# Editing a minibinder against a bacterial RNA 2',3'-cyclic phosphodiesterase

The binder covers a surface made mostly of strands and bordered by loops, where aromatic side chains lie among arginines and lysines. That surface belongs to RNA 2',3'-cyclic phosphodiesterase from a Bacteroidales bacterium, and the binder is a helical protein of 68 residues.

Target sequence: MSDLLRTFIAFKIKPESELLKILSLFKQELNGENIKWMDPGNMHLTLKFLGDTLPGQVSLIRTVLERVAGTFPVISFKLNGVGYFQRGRFPNVIFIKADNSELLCKLAEELDNQLQEFGFPKEQKRFNPHLTIGRIKYLNDKFEFKRLVESYKNYQFQKEICREIIFYRSILKPQGAEYKSLAQFELR

Starting binder: QESDNREINFMLQQEARYYLSEIEREGEAGFAALEAFAAEQNPGDREFFEEALVKYRAELERLEAARQ

Modelled complex:
């Protein structure tokens, strides 16, 4: 039990000035709400959630990631639009959308296929690229939250160039999750 | 606006793992910590924690019985 890692595969995102400005605006406008905002240093776009990972599986995963990354060119995409996920009628994640670039989706699909062979189940739902910016614990005013998000649904934040993918370990600390890079793999 | 629980479930599973290890280590104090944590969760995620609380109460009782 204590030997299991929690891992995922992602593209690291460095928020630029426009994104940082809008994050500050959202924190101010939503300061009465219970939202745990993502540390800018931890921002990323997840390609595959692996979950529970044995330490002995790390070498195998690295081999798969190196092989897959080596078959993809550098990938361009845009971060544009604010959205949220919900369970039932309760918003629980606020995020920035990533455009559905064909290559980004193919990369996620190839990772999903290759890792299924080694005991990491395929996702049942279609790849939905996004940058999480906050985890919503509770909203006092759902209407005002949704109105704010709607006003930014088409806002253009930044262009991204994916040159490498990162194999991350998630470590739960008292202050929240910490992400440690286990390895990085360059795209062609 | 969308229903996509993959990321939140990843986070919740990690948190549940943490509290199971606390229950094994601390017994009732660990379970009390899980109860407090569950009370702070988004209402939409409540079903996940209601099921977890039932499961982990049973596990605590099993572990304490095994120590006898």
């Amino acid at each position: 039990m204590s030997d299991l890692l929690r891992t995922f595969i992602a593209f690291k995102i460095k928020p630029e000035s426009e994104l940082l400005k809008i994050l500050s605006l959202f924190k101010q406008e939503l300061n009465g709400e219970n939202i745990k905002w993502m540390d800018p240093g931890n921002m990323h776009l997840t390609l595959k959630f692996l979950g529970d990972t044995l330490p002995g599986q790390v070498s195998l995963i690295r081999t798969v990631l190196e092989r897959v990354a080596g078959t993809f060119p550098v990938i361009s995409f845009k971060l544009n639009g604010v959205g949220y996920f919900q369970r039932g009628r309760f918003p629980n994640v606020i995020f920035i959308k990533a455009d559905n670039s064909e290559l980004l989706c193919k990369l996620a699909e190839e990772l999903d296929n290759q890792l299924q062979e080694f005991g990491f189940p395929k996702e049942q739902k279609r790849f939905n690229p996004h940058l999480t910016i906050g985890r919503i614990k509770y909203l006092n005013d759902k209407f005002e939250f949704k109105r704010l998000v709607e006003s930014y649904k088409n806002y253009q934040f930044q262009k991204e160039i994916c040159r490498e993918i990162i194999f991350y370990r998630s470590i739960l600390k008292p202050q929240g999750a910490e992400y440690k890079s286990l390895a990085q793999f360059e795209l062609r | 606006q969308e229903s996509d629980n993959r990321e939140i479930n990843f986070m919740l599973q990690q948190e549940a793992r943490y509290y199971l290890s606390e229950i094994e280590r601390e017994g009732e104090a660990g379970f009390a910590a899980l109860e407090a944590f569950a009370a702070e969760q988004n209402p939409g995620d409540r079903e996940f924690f209601e099921e977890a609380l039932v499961k982990y109460r049973a596990e605590l009782e099993r572990l304490e019985a095994a120590r006898q």

All structures and binding outcomes here are computed, with no measured affinities behind them. Each step edits the incumbent, the best design so far, and is compared with it.

## Step 1: F10I and E40D

Problem: Does predicted binding get worse or better with F10I and E40D?

Solution: Much worse, most likely. In helix 1, binder F10 nestles among target R6, T7, F8, F49, G51 and S170. Isoleucine reaches only F49, suggesting it cannot fill the ring's place. The pair loses even though D40, in helix 2, gains a salt bridge to target K137. The incumbent stays.

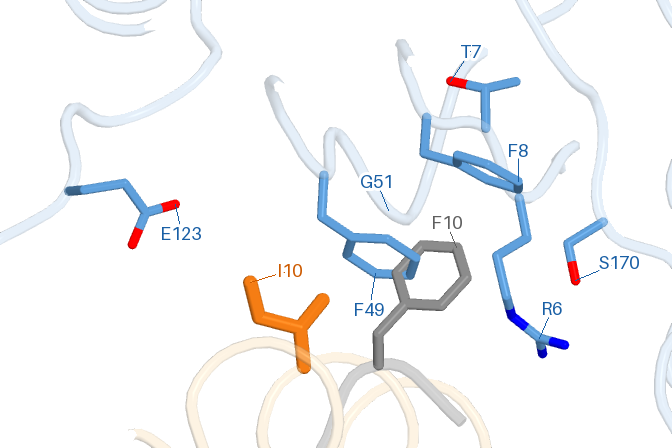
F10I near target F8, F49 and S170, with the old side chain gray, the new one orange and target residues blue. Throughout, dashed lines are the polar contacts of just the one model drawn; some don't hold up in repeat predictions, and the text doesn't count them.

## Step 2: F37Y and D45R

Problem: If F37Y and D45R were made, would binding suffer?

Solution: Yes, badly, in the prediction, and no reliable pose emerges. Binder F37, in helix 2, only grazes target K137. D45, in helix 3, pairs with target R87 and hydrogen bonds to N92, so an arginine there plausibly brings repulsion. Both edits are dropped.

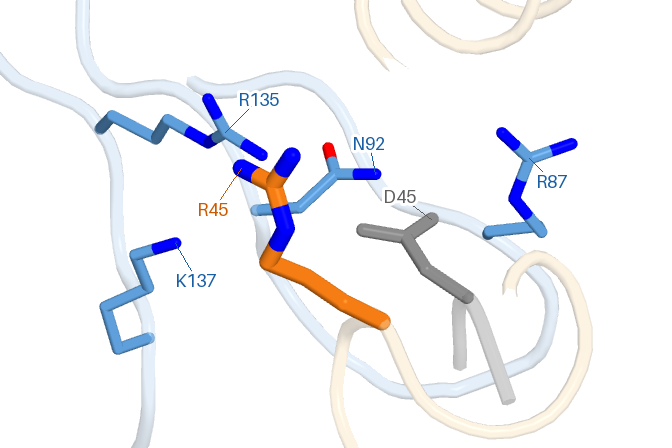
D45R laid onto the earlier pose, near target R87 and N92.

## Step 3: R6Y and Q14D

Problem: What verdict describes the predicted binding consequence of R6Y and Q14D?

Solution: Decline. In helix 1, tyrosine keeps binder R6's packing against target F49 and E123 but loses its backbone hydrogen bond to R126, reaching Q124 instead. D14 gains a salt bridge to target R6 yet gives up glutamine's packing on S170 and L172. Either loss could matter, and neither edit is kept.

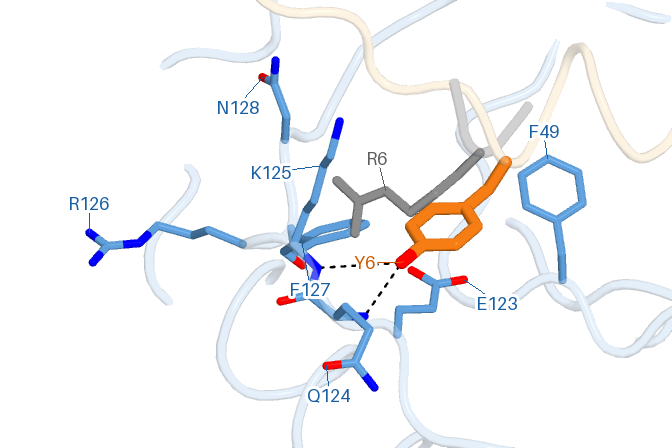
R6Y beside target F49, E123 and K125.

## Step 4: S3E and F31Q

Problem: Could S3E and F31Q give the binder a tighter hold?

Solution: Yes, a tighter hold is predicted. Binder position 3, in the opening loop, keeps its backbone hydrogen bond to target K125, while position 31, in helix 2, has no lasting target contact either way. Added negative charge may suit this basic surface, but the contacts do not explain the gain. Both edits enter the incumbent.

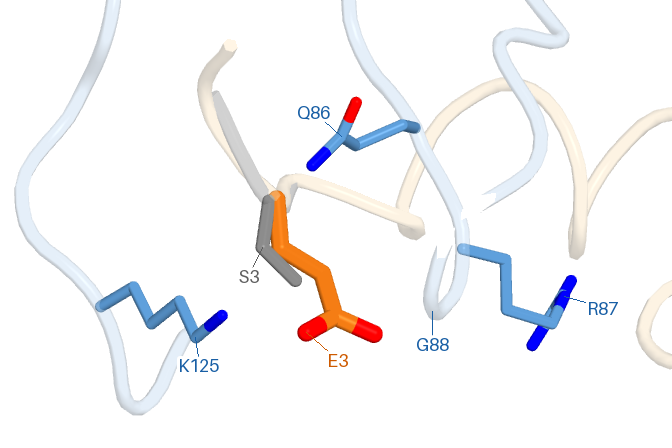
S3E near target R87 and K125.

## Step 5: F10N and G44Q

Problem: Is binding expected to get worse or better with F10N and G44Q?

Solution: Far worse, with no dependable pose. Small, polar asparagine probably cannot replace binder F10's broad packing around target F8 and F49. Glutamine also adds bulk in helix 3, where G44 skims target R87. The incumbent stands.

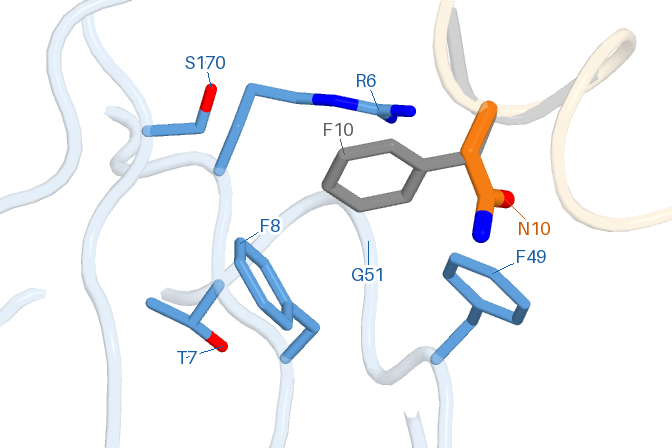
F10N laid onto the earlier pose, among target F8, F49 and G51.

## Step 6: F10Y and E40M

Problem: Would binding suffer if F10Y and E40M were made?

Solution: Yes, severely, according to the model, which cannot place the binder confidently. Tyrosine adds just a hydroxyl to binder F10, but the pocket by target F8 and G51 may have no room for it. E40M removes a charge that brushes target K137 and could contribute. Neither is retained.

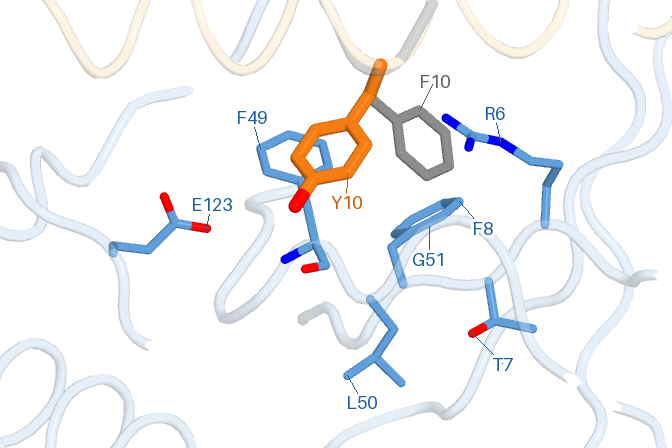
F10Y laid onto the earlier pose, near target F8, F49 and G51.

## Step 7: M11Y and Q14Y

Problem: What is the computed effect of M11Y and Q14Y on binding?

Solution: Decline, and a steep one. Binder Y11 lies against target R135 as methionine does. Y14 extends glutamine's contacts with S170 and L172 to target R6 and I171, but binder F10 loses S170. The larger rings may nudge helix 1 out of its seat. The incumbent is unchanged.

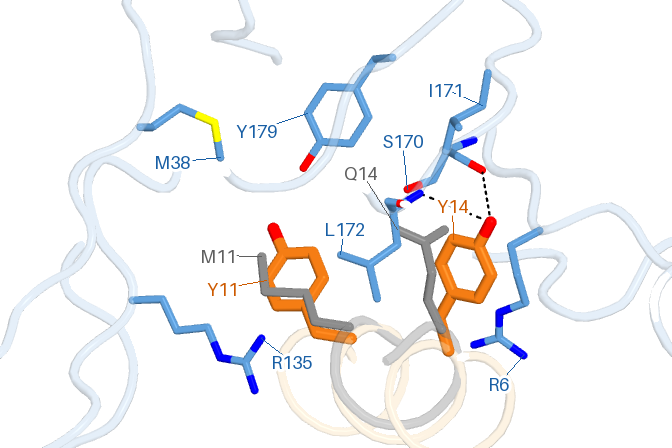
Q14Y and M11Y near target R135, S170 and L172.

## Step 8: D4S and N9H

Problem: Could D4S and N9H tighten the hold on the target?

Solution: No, a much looser hold is expected. In the binder's opening loop, serine gives up D4's packing on target F85. In helix 1, histidine loses N9's hydrogen bond to target R87. Binder N5 and R6 also shed contacts, suggesting that this whole end loosens. The pair is discarded.

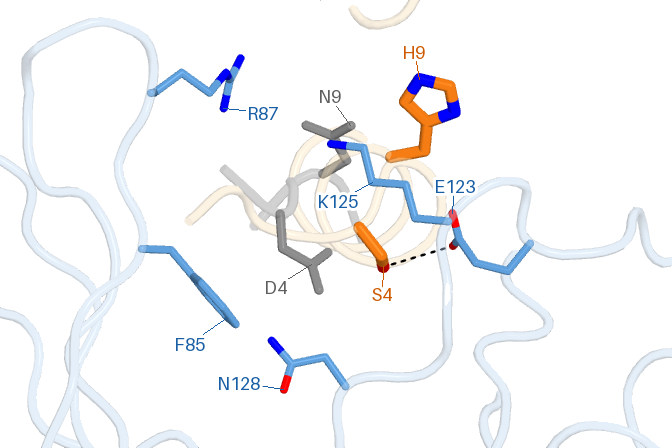
D4S and N9H near target F85, R87 and K125.

## Step 9: F10Y and D45K

Problem: Do F10Y and D45K make modelled binding worse or better?

Solution: Much worse, most likely, and no trustworthy pose is found. Tyrosine may again crowd binder F10's pocket, while lysine replaces D45's salt bridge partner for target R87 with a like charge. Their effects cannot be separated. The incumbent remains.

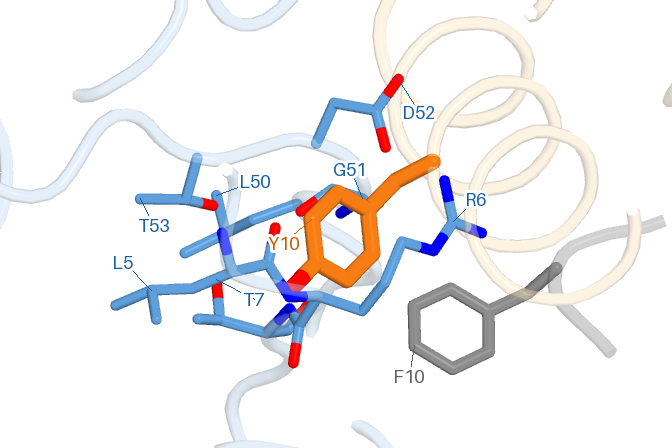
F10Y laid onto the earlier pose, near target R6, T7 and G51.

## Step 10: D45P and F48R

Problem: If D45P and F48R were made, would the interaction suffer?

Solution: Yes, heavily, by prediction, leaving the pose uncertain. Proline cannot form binder D45's side-chain bonds to target R87 and N92, and may distort helix 3. F48 lightly touches R87, so arginine there could repel it. Both are set aside.

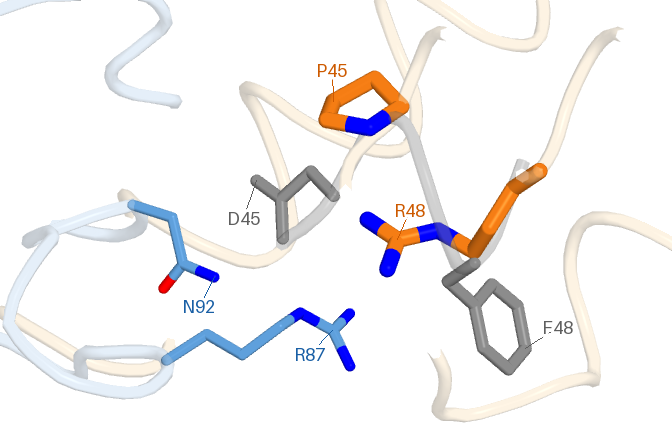
D45P and F48R laid onto the earlier pose, by target R87 and N92.

## Step 11: E15S and Y18F

Problem: Which verdict sums up the predicted binding effect of E15S and Y18F?

Solution: Decline, by a wide margin. In helix 1, serine loses binder E15's salt bridge to target R135 and most of its contact with L172. F18 rests on L172 as tyrosine does, so E15S looks the likelier cause, although binder E2 also loses its contacts. The incumbent holds.

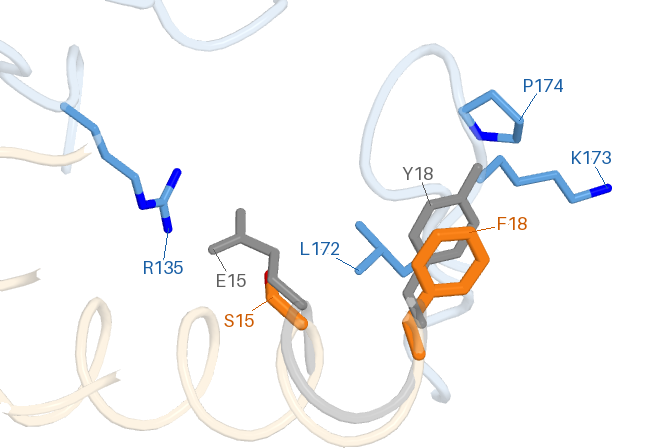
Y18F and E15S near target R135 and L172.

## Step 12: E3T and D4F

Problem: Might E3T and D4F give the binder a firmer grip?

Solution: No, a far weaker grip is predicted, with no convincing pose. Binder E3 bonds to target K125 through its backbone, and D4 lies against F85. Removing both acids may weaken attraction to the target, or the ring may not fit. Neither edit goes forward.

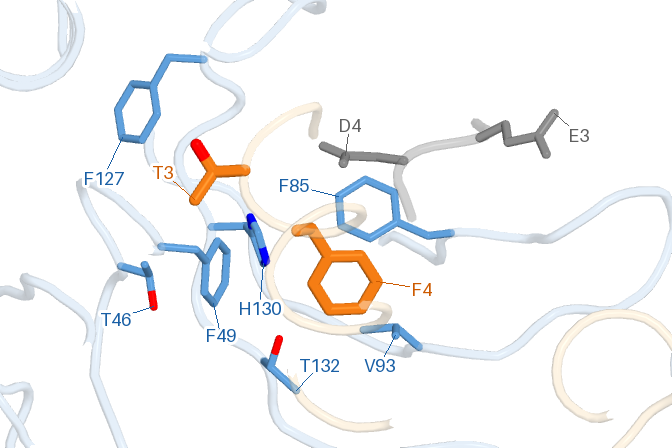
D4F and E3T laid onto the earlier pose, near target F49, F85 and H130.

## Step 13: E2N and D45N

Problem: Does computed binding get worse or better with E2N and D45N?

Solution: Most likely neither. Binder N2, in the opening loop, keeps the backbone bond to target Q86 and trades F85 and N128 for packing on Y84 and Q86. N45 loses the salt bridge but hydrogen bonds to target R87 and N92, suggesting that these bonds matter more than a negative charge. The incumbent stays.

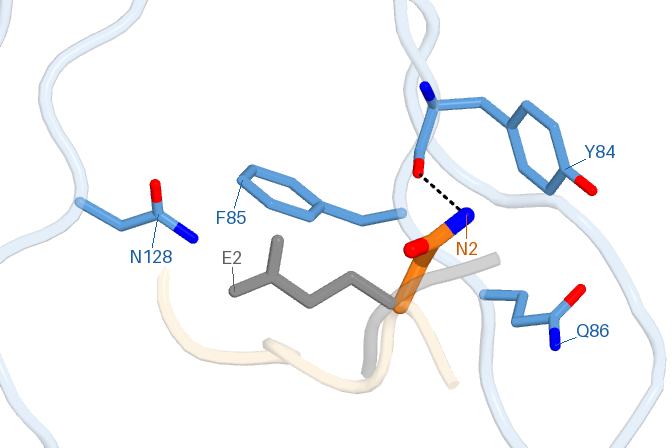
E2N beside target Y84, F85 and Q86.

## Step 14: E2Y and Y56R

Problem: Would E2Y and Y56R cause binding to suffer?

Solution: No, it is expected to hold steady. Binder Y2 loses target F85 and N128 but preserves the backbone bond to Q86, which may be what counts there. In helix 3, R56 gives up tyrosine's hydrogen bond to target D52 without evident net cost. The edits are not adopted.

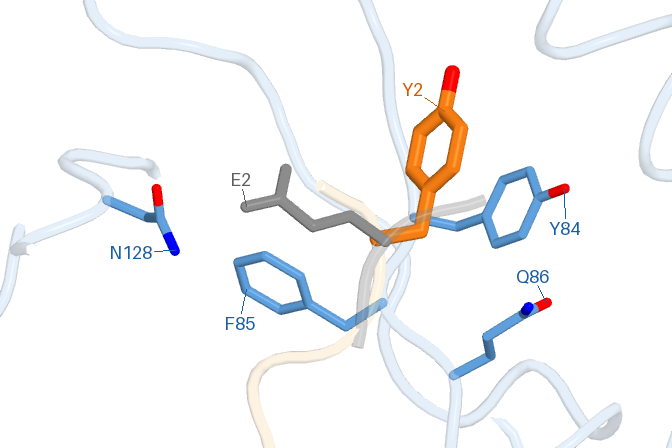
E2Y near target F85, Q86 and N128.

## Step 15: Q13E and E40S

Problem: What is the predicted binding consequence of Q13E and E40S?

Solution: Improvement. In helix 1, binder E13 turns glutamine's hydrogen bond with target R6 into a salt bridge. S40 only brushes target K137, as glutamate does, but neighboring binder Q41 gains hydrogen bonds to R135 and K137. Either change could help, and both join the incumbent.

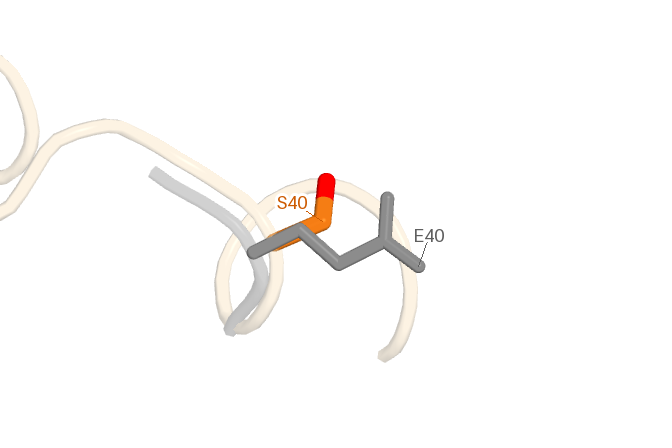
E40S, with no target residue close enough to be drawn.

## Step 16: N9D and F37N

Problem: Could N9D and F37N strengthen the binder's hold?

Solution: No, the modelled hold stays similar. Binder D9 converts a hydrogen bond with target R87 into a salt bridge, while N37 loses phenylalanine's faint contact with R135 and K137. Both edits may matter little, or they may cancel. The incumbent is kept.

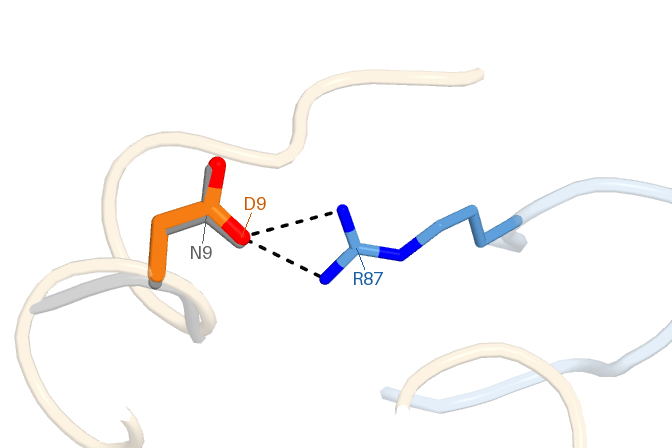
N9D beside target R87.

## Step 17: S40A and Q41D

Problem: Is predicted binding worse or better with S40A and Q41D?

Solution: Worse, most likely. Binder position 40 stays at the fringe of target K137. In the adjoining loop, D41 loses glutamine's hydrogen bonds to target R135 and K137, probably because aspartate is too short despite its favorable charge. Both edits are left behind.

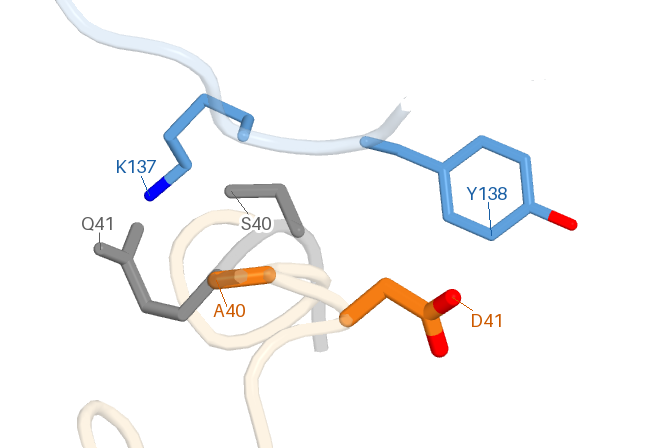
Q41D and S40A near target K137 and Y138, with the old binder laid onto the new pose.

## Step 18: F48L and L60I

Problem: If F48L and L60I were made, would binding suffer?

Solution: Yes, a large loss is predicted. In helix 3, binder L48 makes closer contact with target R87, I60 largely loses leucine's contact with target M1, and binder N42 loses its bond to the I136 backbone. These small shifts hardly explain the outcome, though the binder's own packing may be disturbed. The incumbent stays.

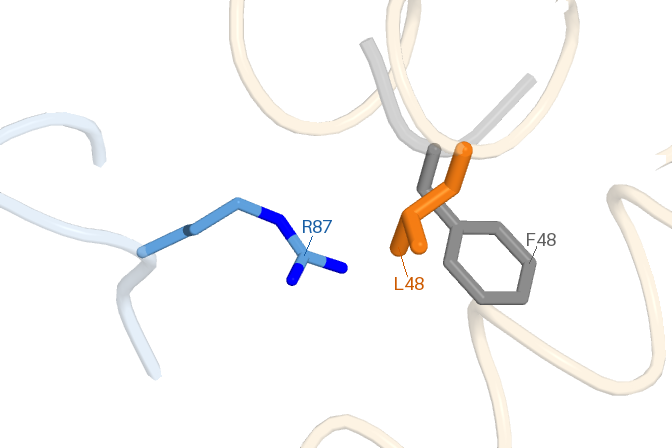
F48L beside target R87.

## The resulting design

The best design comes from step 15 and carries S3E, Q13E, F31Q and E40S. It is predicted to bind far better than the start, with a confidently modelled interface.

Final binder: QEEDNREINFMLEQEARYYLSEIEREGEAGQAALEAFAASQNPGDREFFEEALVKYRAELERLEAARQ

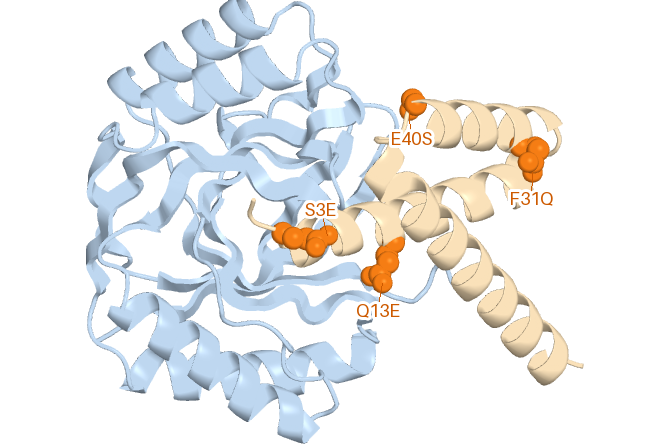
The whole final complex, with the target pale blue, the binder pale orange and side chains that differ from the start as orange spheres.

## What this target wants from a binder

The predictions favor a helix anchored by phenylalanine at binder position 10, against target F8, F49 and G51. Every variant with isoleucine, asparagine or tyrosine there fares far worse, though each carries another edit. Along that helix, the favored design keeps arginine at 6 for the backbone of target K125 and R126, and glutamine at 14 for S170 and L172.

The target's basic and polar residues appear to want acids or amides that can reach them. Binder E7 meets target H130 and T132, E13 meets target R6, E15 meets R135, and Q41 meets R135 and K137, while N42 grips the nearby target backbone. Aspartate or asparagine at binder positions 9 and 45 suits target R87. Position 2 seems tolerant while its backbone bond survives.

The predictions argue against positive charge or proline at binder position 45, tyrosines at 11 and 14 together, and shorter side chains at 15 or 41. They also favor retaining D4, F48 and L60. Because all edits come in pairs, these preferences are inferences, and neither extra packing nor a new salt bridge guarantees better predicted binding.